Reshaping a minibinder against a DUF2958 protein

A leucine sits in a surface loop of the target, a DUF2958 domain-containing protein from Pirellulaceae, offering a binder a nonpolar side chain to cover. Elsewhere the site presents backbone groups that can form hydrogen bonds, along with several charged side chains.

The target sequence is: MTKRALAAFCFLPHFIVQHPRTKSPAHTLLTKGILAKLPTLGATSENRDPIVQVKWFTPDANWTWWVIEYDPESRIAYGLVRGLEQEFGTFALDEIEECRGALGLPVERDLHFDPQPVSQVMNRA

The starting design, a helical minibinder of 63 residues, is: MEYYLEIFDEYPPDVVYDGLINLYKNAAENYDEERRKEMSEVMRAFRDRYGEKFPDWIEKELA

Predicted structure:
């Protein structure tokens, strides 16, 4: 079982008021360009310092996902996750899309993030 | 602004307070100046409504 406890710590929407996803580019978690660059699950397993292609974060909470791999069929991603702790793990895109923070805001893509080796992210985190 | 005024009415002030701090912090860390400016307005409205002061590093920018 590869599922992590990550989903148990994400805010799940029970809020009366939720911010609808908008036309903002930040609310598109995976663009065609990003999808074309993301290796599938396991593809970077022999790479000591794989490239993080996209960063997702909760604007109104304290969770961040740095995505390294993604499988379009299962919609499971792999990468570095910062929440209660910082650790590598898998997470479901379906769960990320439903995640809402303390003010009902959806998870966003960091529009200023440049792809970089995961070691660079860990040094700055 | 209208979204956040609805939030003030529907959510406990303690939850809103913590969320606003995170939202402002994340906007600053991610260089999202448009959101930071919007959040400054929202945070001033919160402070006026509830009388709650934010941490000093935020308060400097709200004045």
């Amino acid at each position: 079982m590869t599922k992590r406890a990550l989903a148990a710590f994400c805010f799940l929407p029970h809020f009366i008021v939720q911010h609808p996803r908008t036309k903002s580019p930040a609310h598109t978690l995976l663009t065609k360009g990003i999808l074309a660059k993301l290796p599938t699950l396991g593809a970077t397993s022999e790479n000591r310092d794989p490239i993080v292609q996209v960063k997702w974060f909760t604007p109104d909470a304290n969770w961040t996902w740095w995505v390294i791999e993604y499988d379009p069929e299962s919609r499971i991603a792999y990468g570095l996750v910062r929440g209660l702790e910082q650790e590598f793990g898998t997470f479901a895109l379906d769960e990320i899309e439903e995640c809402r923070g303390a003010l009902g805001l959806p998870v966003e893509r960091d529009l200023h993030f440049d792809p970089q080796p995961v070691s660079q992210v860990m040094n700055r985190a | 602004m209208e979204y956040y005024l609805e939030i003030f009415d529907e959510y406990p002030p303690d939850v809103v307070y913590d969320g606003l701090i995170n939202l402002y912090k994340n906007a600053a860390e991610n260089y999202d100046e448009e959101r930071r400016k919007e959040m400054s307005e929202v945070m001033r409205a919160f402070r006026d409504r509830y009388g709650e002061k934010f941490p000093d590093w935020i308060e400097k920018e709200l004045a």

All structures and binding outcomes here are computed predictions, not measurements.

That leucine is the target's Leu103, and at the start the binder's Ile7, Tyr11, Val16 and Leu20 gather around it. Along the binder's second helix, Asn22, Leu23 and Asn26 meet the target stretch from Thr58 to Ala61, and Asn30 hydrogen bonds to target Lys55. From the third helix, Arg35 forms a salt bridge with target Glu108. Each mutant carries a change in the binder and is compared with the parent sequence, meaning the best design so far.

Y31W seems not to matter for predicted binding. Position 31 lies in a binder loop, where neither tyrosine nor the larger tryptophan keeps steady contact with the target. Elsewhere, the second helix gains contacts, including a hydrogen bond from Lys25 to target Asn62, while Arg35 loses its salt bridge. These shifts may offset each other, and the parent sequence stays as it is.

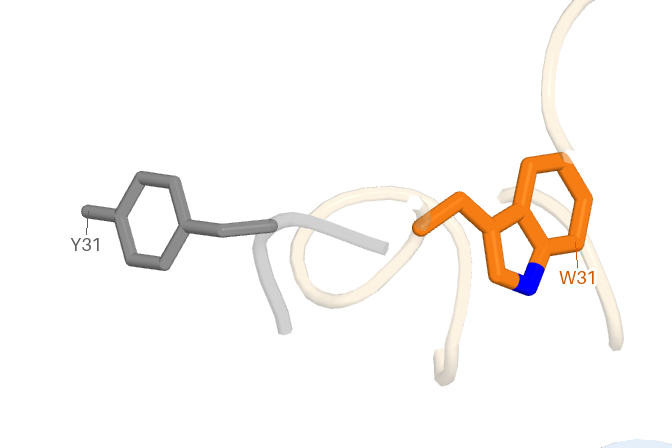
Y31W with the old binder laid onto the new pose, the old side chain gray and the new one orange; target residues, blue in close-ups, are too distant to be drawn here. Each close-up shows one of several predicted models, with close polar atoms joined by dashes; the text goes by what most predictions agree on, which may be fewer bonds.

Under I7L, predicted affinity for the target goes up sharply. In the first helix, isoleucine rests against target Val17 and Leu103, whereas leucine keeps only Leu103. Although binder Tyr3 and Val16 also lose some packing, the second helix engages more fully: Leu23 gains a backbone hydrogen bond with target Pro59, Asn26 meets target Phe57, and Glu29 forms a salt bridge with target Arg82. Leucine branches farther from the backbone and generally suits a helix better, so it may let the whole binder settle more favorably. I7L joins the parent sequence.

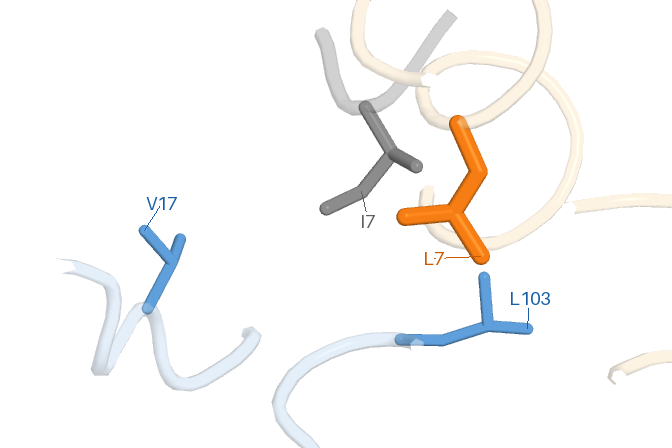
I7L shown with target Val17 and Leu103.

The L23Y mutant is one to drop, as it is predicted to bind much worse. Leu23, in the second helix, nestles among target Pro59, Asp60 and Leu105. Tyrosine preserves the backbone hydrogen bond to Pro59 but trades Asp60 for Leu103. Meanwhile binder Tyr3 leaves target Leu105, binder Tyr11 leaves target Leu103, and the Glu29 salt bridge breaks. The ring probably takes up room that its neighbors need.

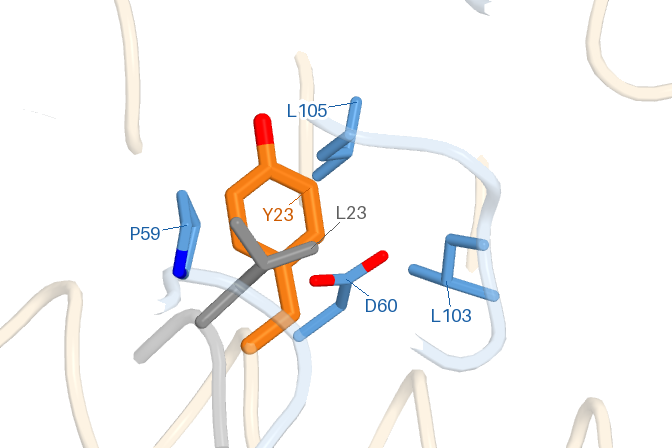
L23Y shown with target Pro59, Asp60, Leu103 and Leu105.

V16A seems to hurt predicted binding badly. Val16 of the second helix only grazes target Leu103, yet with alanine the binder can no longer be placed reliably on the target. So light a contact does not explain the loss. Valine may support the binder's own packing around the target leucine in a way that a lone methyl group cannot.

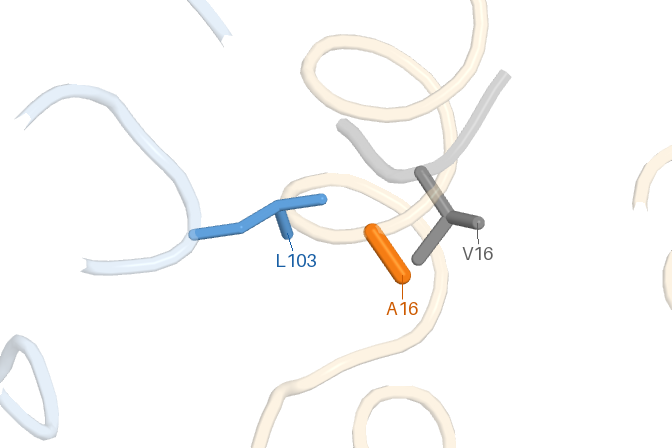
V16A shown with target Leu103.

With R35L, computed affinity falls steeply. The third helix's Arg35 pairs its positive charge with target Glu108, and the leucine mutant has no dependable bound arrangement. Leucine is shorter and uncharged, so it cannot make that salt bridge, which is a plausible part of the cost.

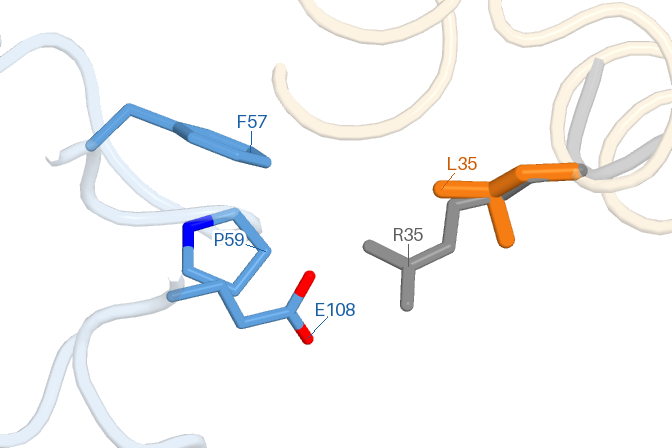
R35L laid onto the parent's pose, with target Phe57, Pro59 and Glu108.

The Y11W mutant is set aside, with far weaker binding expected. From the loop after the first helix, Tyr11 lies against target Phe15 and Leu103. Tryptophan keeps Phe15 but touches target Ile16 in place of Leu103. Farther along the binder, Leu23 loses its backbone hydrogen bond and Asn26 parts from target Phe57. The larger ring appears to draw the binder toward the target's N-terminal segment at the expense of the second helix.

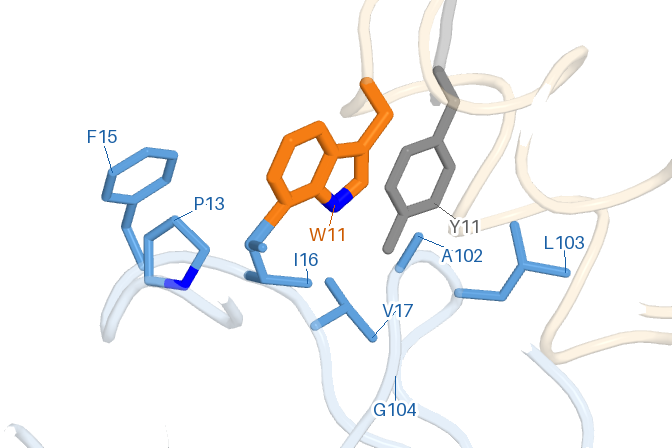
Y11W shown with nearby target residues, including Phe15, Ile16, Val17 and Leu103.

E2R appears to do serious harm to modelled binding. Neither glutamate nor arginine at this first-helix position holds a steady contact with the target, and binder Tyr11 even gains contacts with target Ile16 and Val17, so the contacts do not account for the result. Reversing the charge might bring repulsion from nearby target Arg21, or unsettle the start of the helix, where negative side chains are usually favored.

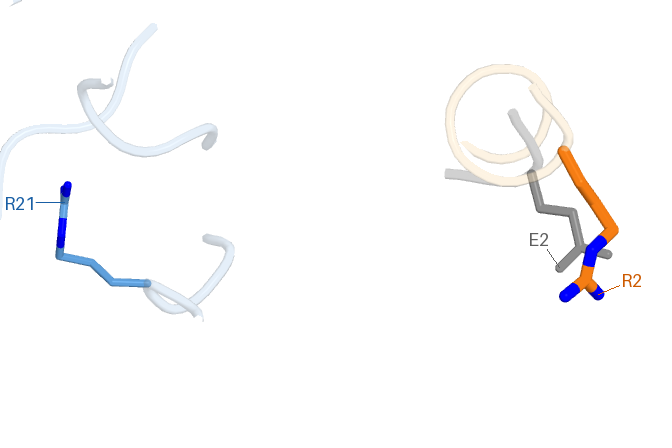
E2R shown with target Arg21.

Under R35Y, predicted affinity goes down a long way. The salt bridge from the third helix to target Glu108 is no longer possible, and no convincing complex emerges. Tyrosine can donate a hydrogen bond to a carboxylate, but its rigid, neutral ring seems a poor substitute for a flexible, charged chain.

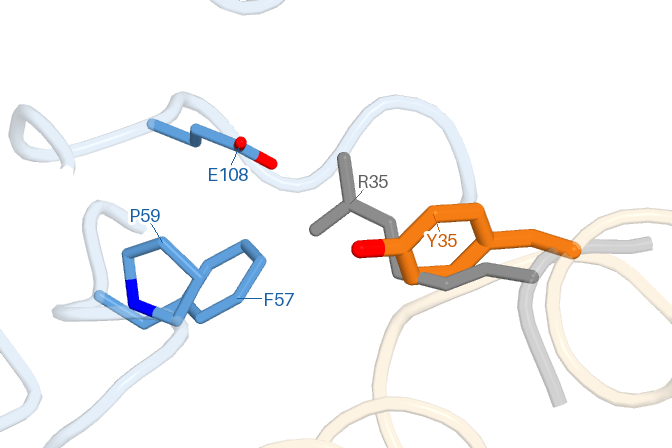
R35Y laid onto the parent's pose, with target Phe57, Pro59 and Glu108.

The G19M mutant is discarded, being computed to bind far worse. Gly19 lies in the second helix, just brushing target Asp60 and Leu103, and methionine leaves the binder's position uncertain. Replacing glycine often stabilizes a helix, but here the absence of a side chain probably lets the helix approach the target loops closely.

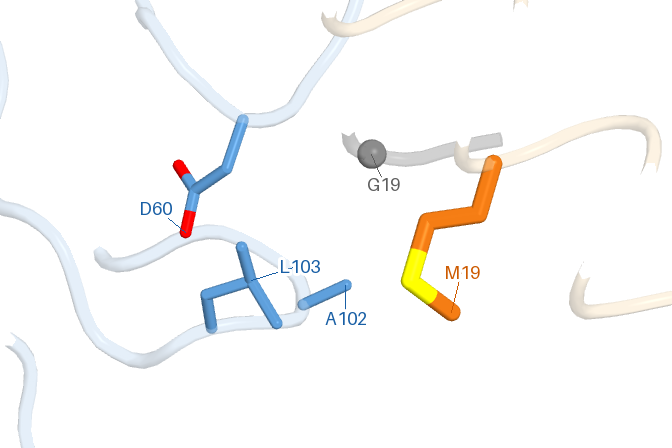
G19M shown with target Asp60, Ala102 and Leu103.

N30R looks very damaging to predicted binding. At the end of the second helix, Asn30 hydrogen bonds to target Lys55 and leans on target Asp110. Arginine stays against Asp110 and reaches target Phe57, but the hydrogen bond disappears. Asparagine's side-chain oxygen can accept a bond from lysine, whereas arginine offers donors and a like charge, which may explain the loss.

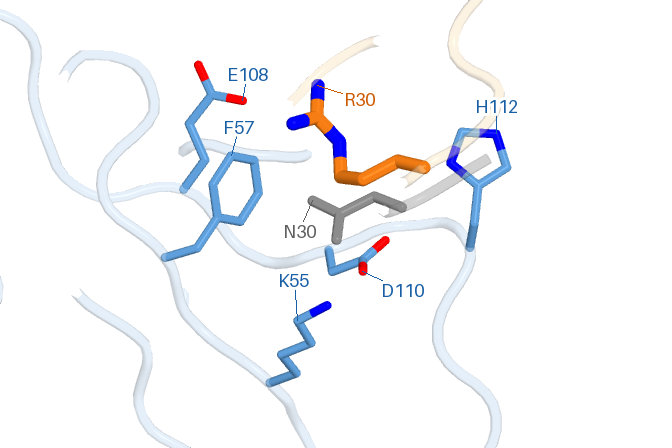
N30R shown with target Lys55, Phe57, Glu108, Asp110 and His112.

With R35F, expected affinity drops heavily, and the binder finds no well-defined seat. Phenylalanine has nothing to pair with target Glu108. Since leucine and tyrosine fare as poorly, this third-helix position seems to need arginine's charge or reach, even with the target's nonpolar Phe57 and Pro59 nearby.

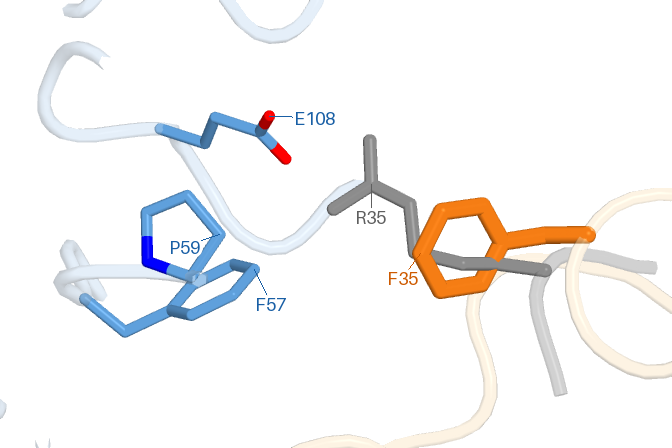
R35F laid onto the parent's pose, with target Phe57, Pro59 and Glu108.

The Y11L mutant is not kept, as it is predicted to bind worse. Where the loop tyrosine covers target Phe15 and Leu103, leucine only skims Ala102 and Leu103. The binder's Glu29 salt bridge and the contact between Asn30 and target Asp110 also go. Nonpolar character alone seems insufficient without the ring's length and shape.

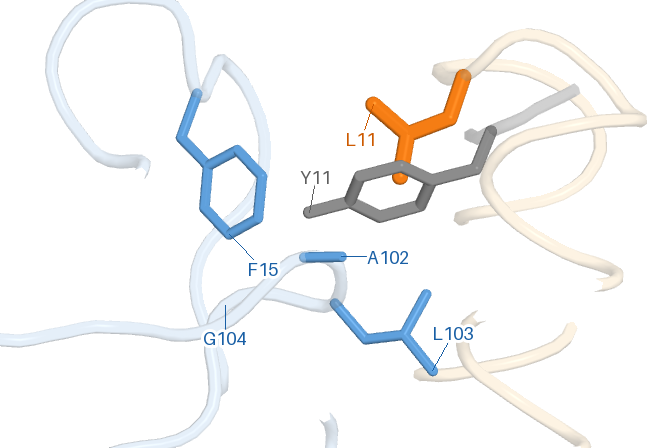
Y11L shown with target Phe15, Ala102, Leu103 and Gly104.

Y11M seems to weaken computed binding severely. Methionine settles on target Ile16, giving up both Phe15 and Leu103, and binder Glu29 again loses its salt bridge. Tryptophan, leucine and methionine all loosen this loop position's hold on target Leu103, which suggests that tyrosine's fit there is what matters.

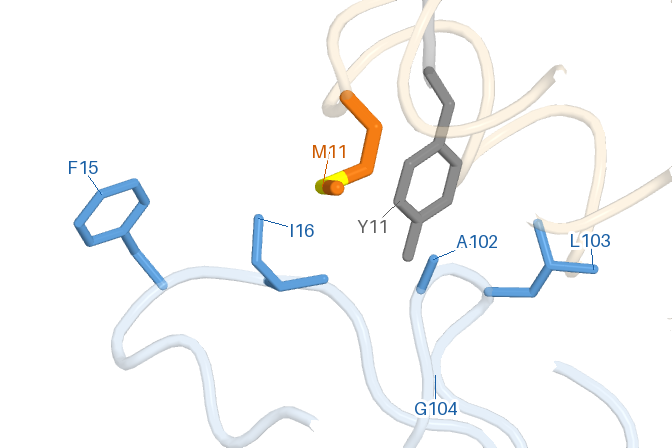
Y11M shown with target Phe15, Ile16, Ala102, Leu103 and Gly104.

Under S40I, predicted affinity for the target goes up. Position 40 is in the third helix, and neither serine nor isoleucine makes a lasting target contact. The gains appear elsewhere, as binder Tyr3 meets target Arg21 and binder Val15 meets target Ala102. The effect is presumably indirect, perhaps because a larger nonpolar side chain firms up the helical bundle. S40I is carried forward with I7L.

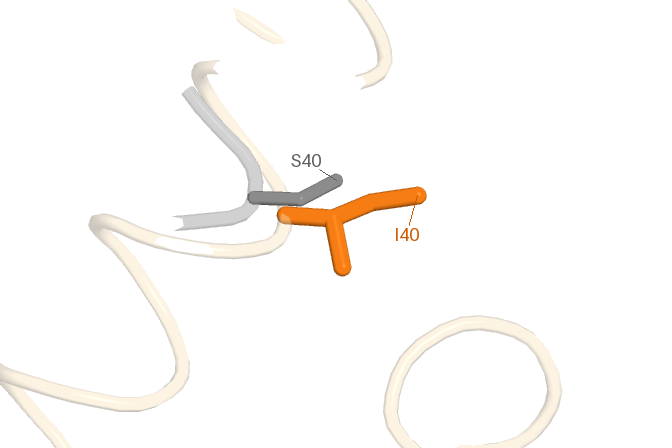
S40I, with no target residue near enough to be drawn.

The Y3D mutant brings no real gain or loss in predicted binding. Tyr3, in the first helix, touches target His19, Arg21 and Leu105, while aspartate retains only Arg21. A negative charge near that arginine and near the start of the helix may make up for the lost packing, or the packing may simply contribute little. The parent sequence keeps tyrosine.

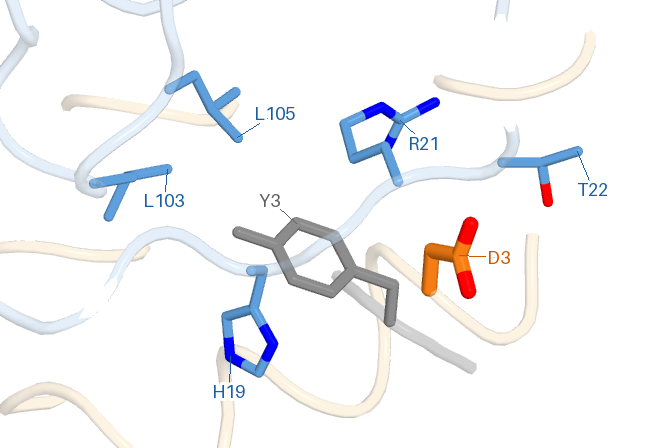
Y3D shown with target His19, Arg21, Thr22, Leu103 and Leu105.

N30F seems to hurt modelled binding greatly. Like arginine at this second-helix position, phenylalanine lies against target Phe57 and Asp110 but makes no hydrogen bond to Lys55. Binder Tyr3 gains hydrogen bonds to the target backbone, while Tyr11 loses its bond to the backbone of target Leu103 and the Glu29 salt bridge breaks. That charged and nonpolar replacements both do so poorly points to a need for asparagine's hydrogen bond, its small size, or both.

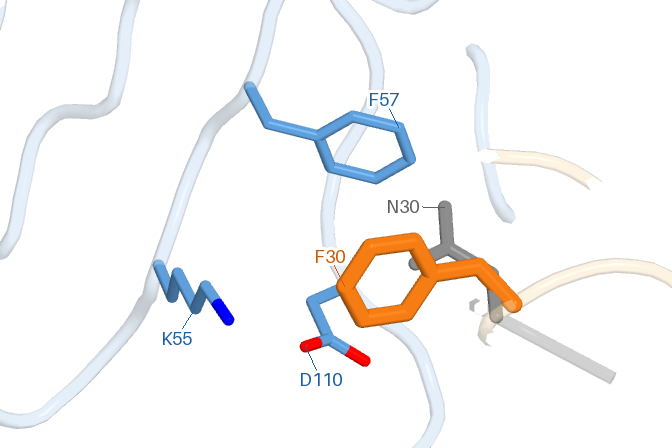
N30F with the old binder laid onto the new pose, shown with target Lys55, Phe57 and Asp110.

The best design overall is I7L+S40I, which has a confidently modelled interface and is predicted to bind far better than the start.

Its sequence is: MEYYLELFDEYPPDVVYDGLINLYKNAAENYDEERRKEMIEVMRAFRDRYGEKFPDWIEKELA

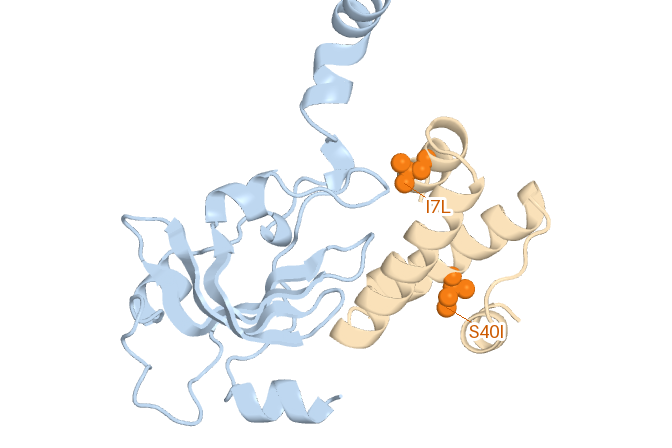
The whole final complex, with the target pale blue, the binder pale orange and the side chains changed by I7L+S40I as orange spheres.

The predictions favor a binder that fits closely around target Leu103, with leucine at position 7, tyrosine at 11 and valine retained at 16. Along the second helix, they favor glycine at 19 and leucine at 23, beside target Pro59, with Asn26 bonding to the neighboring target backbone. At the charged end of the site, the preferred binder offers a small hydrogen bond acceptor at 30 for target Lys55 and arginine at 35 for target Glu108, while its Glu29 pairs with target Arg82. Away from the interface, isoleucine is preferred to serine at 40, and there is room for aspartate at 3 or, at least in the starting design, tryptophan at 31.

The changes to avoid, by these predictions, are added bulk at binder positions 19, 23 and 30, a smaller side chain at 16, arginine at 2, nonpolar or aromatic replacements for Arg35, and replacements for Tyr11 that loosen its contact with the target's Leu103.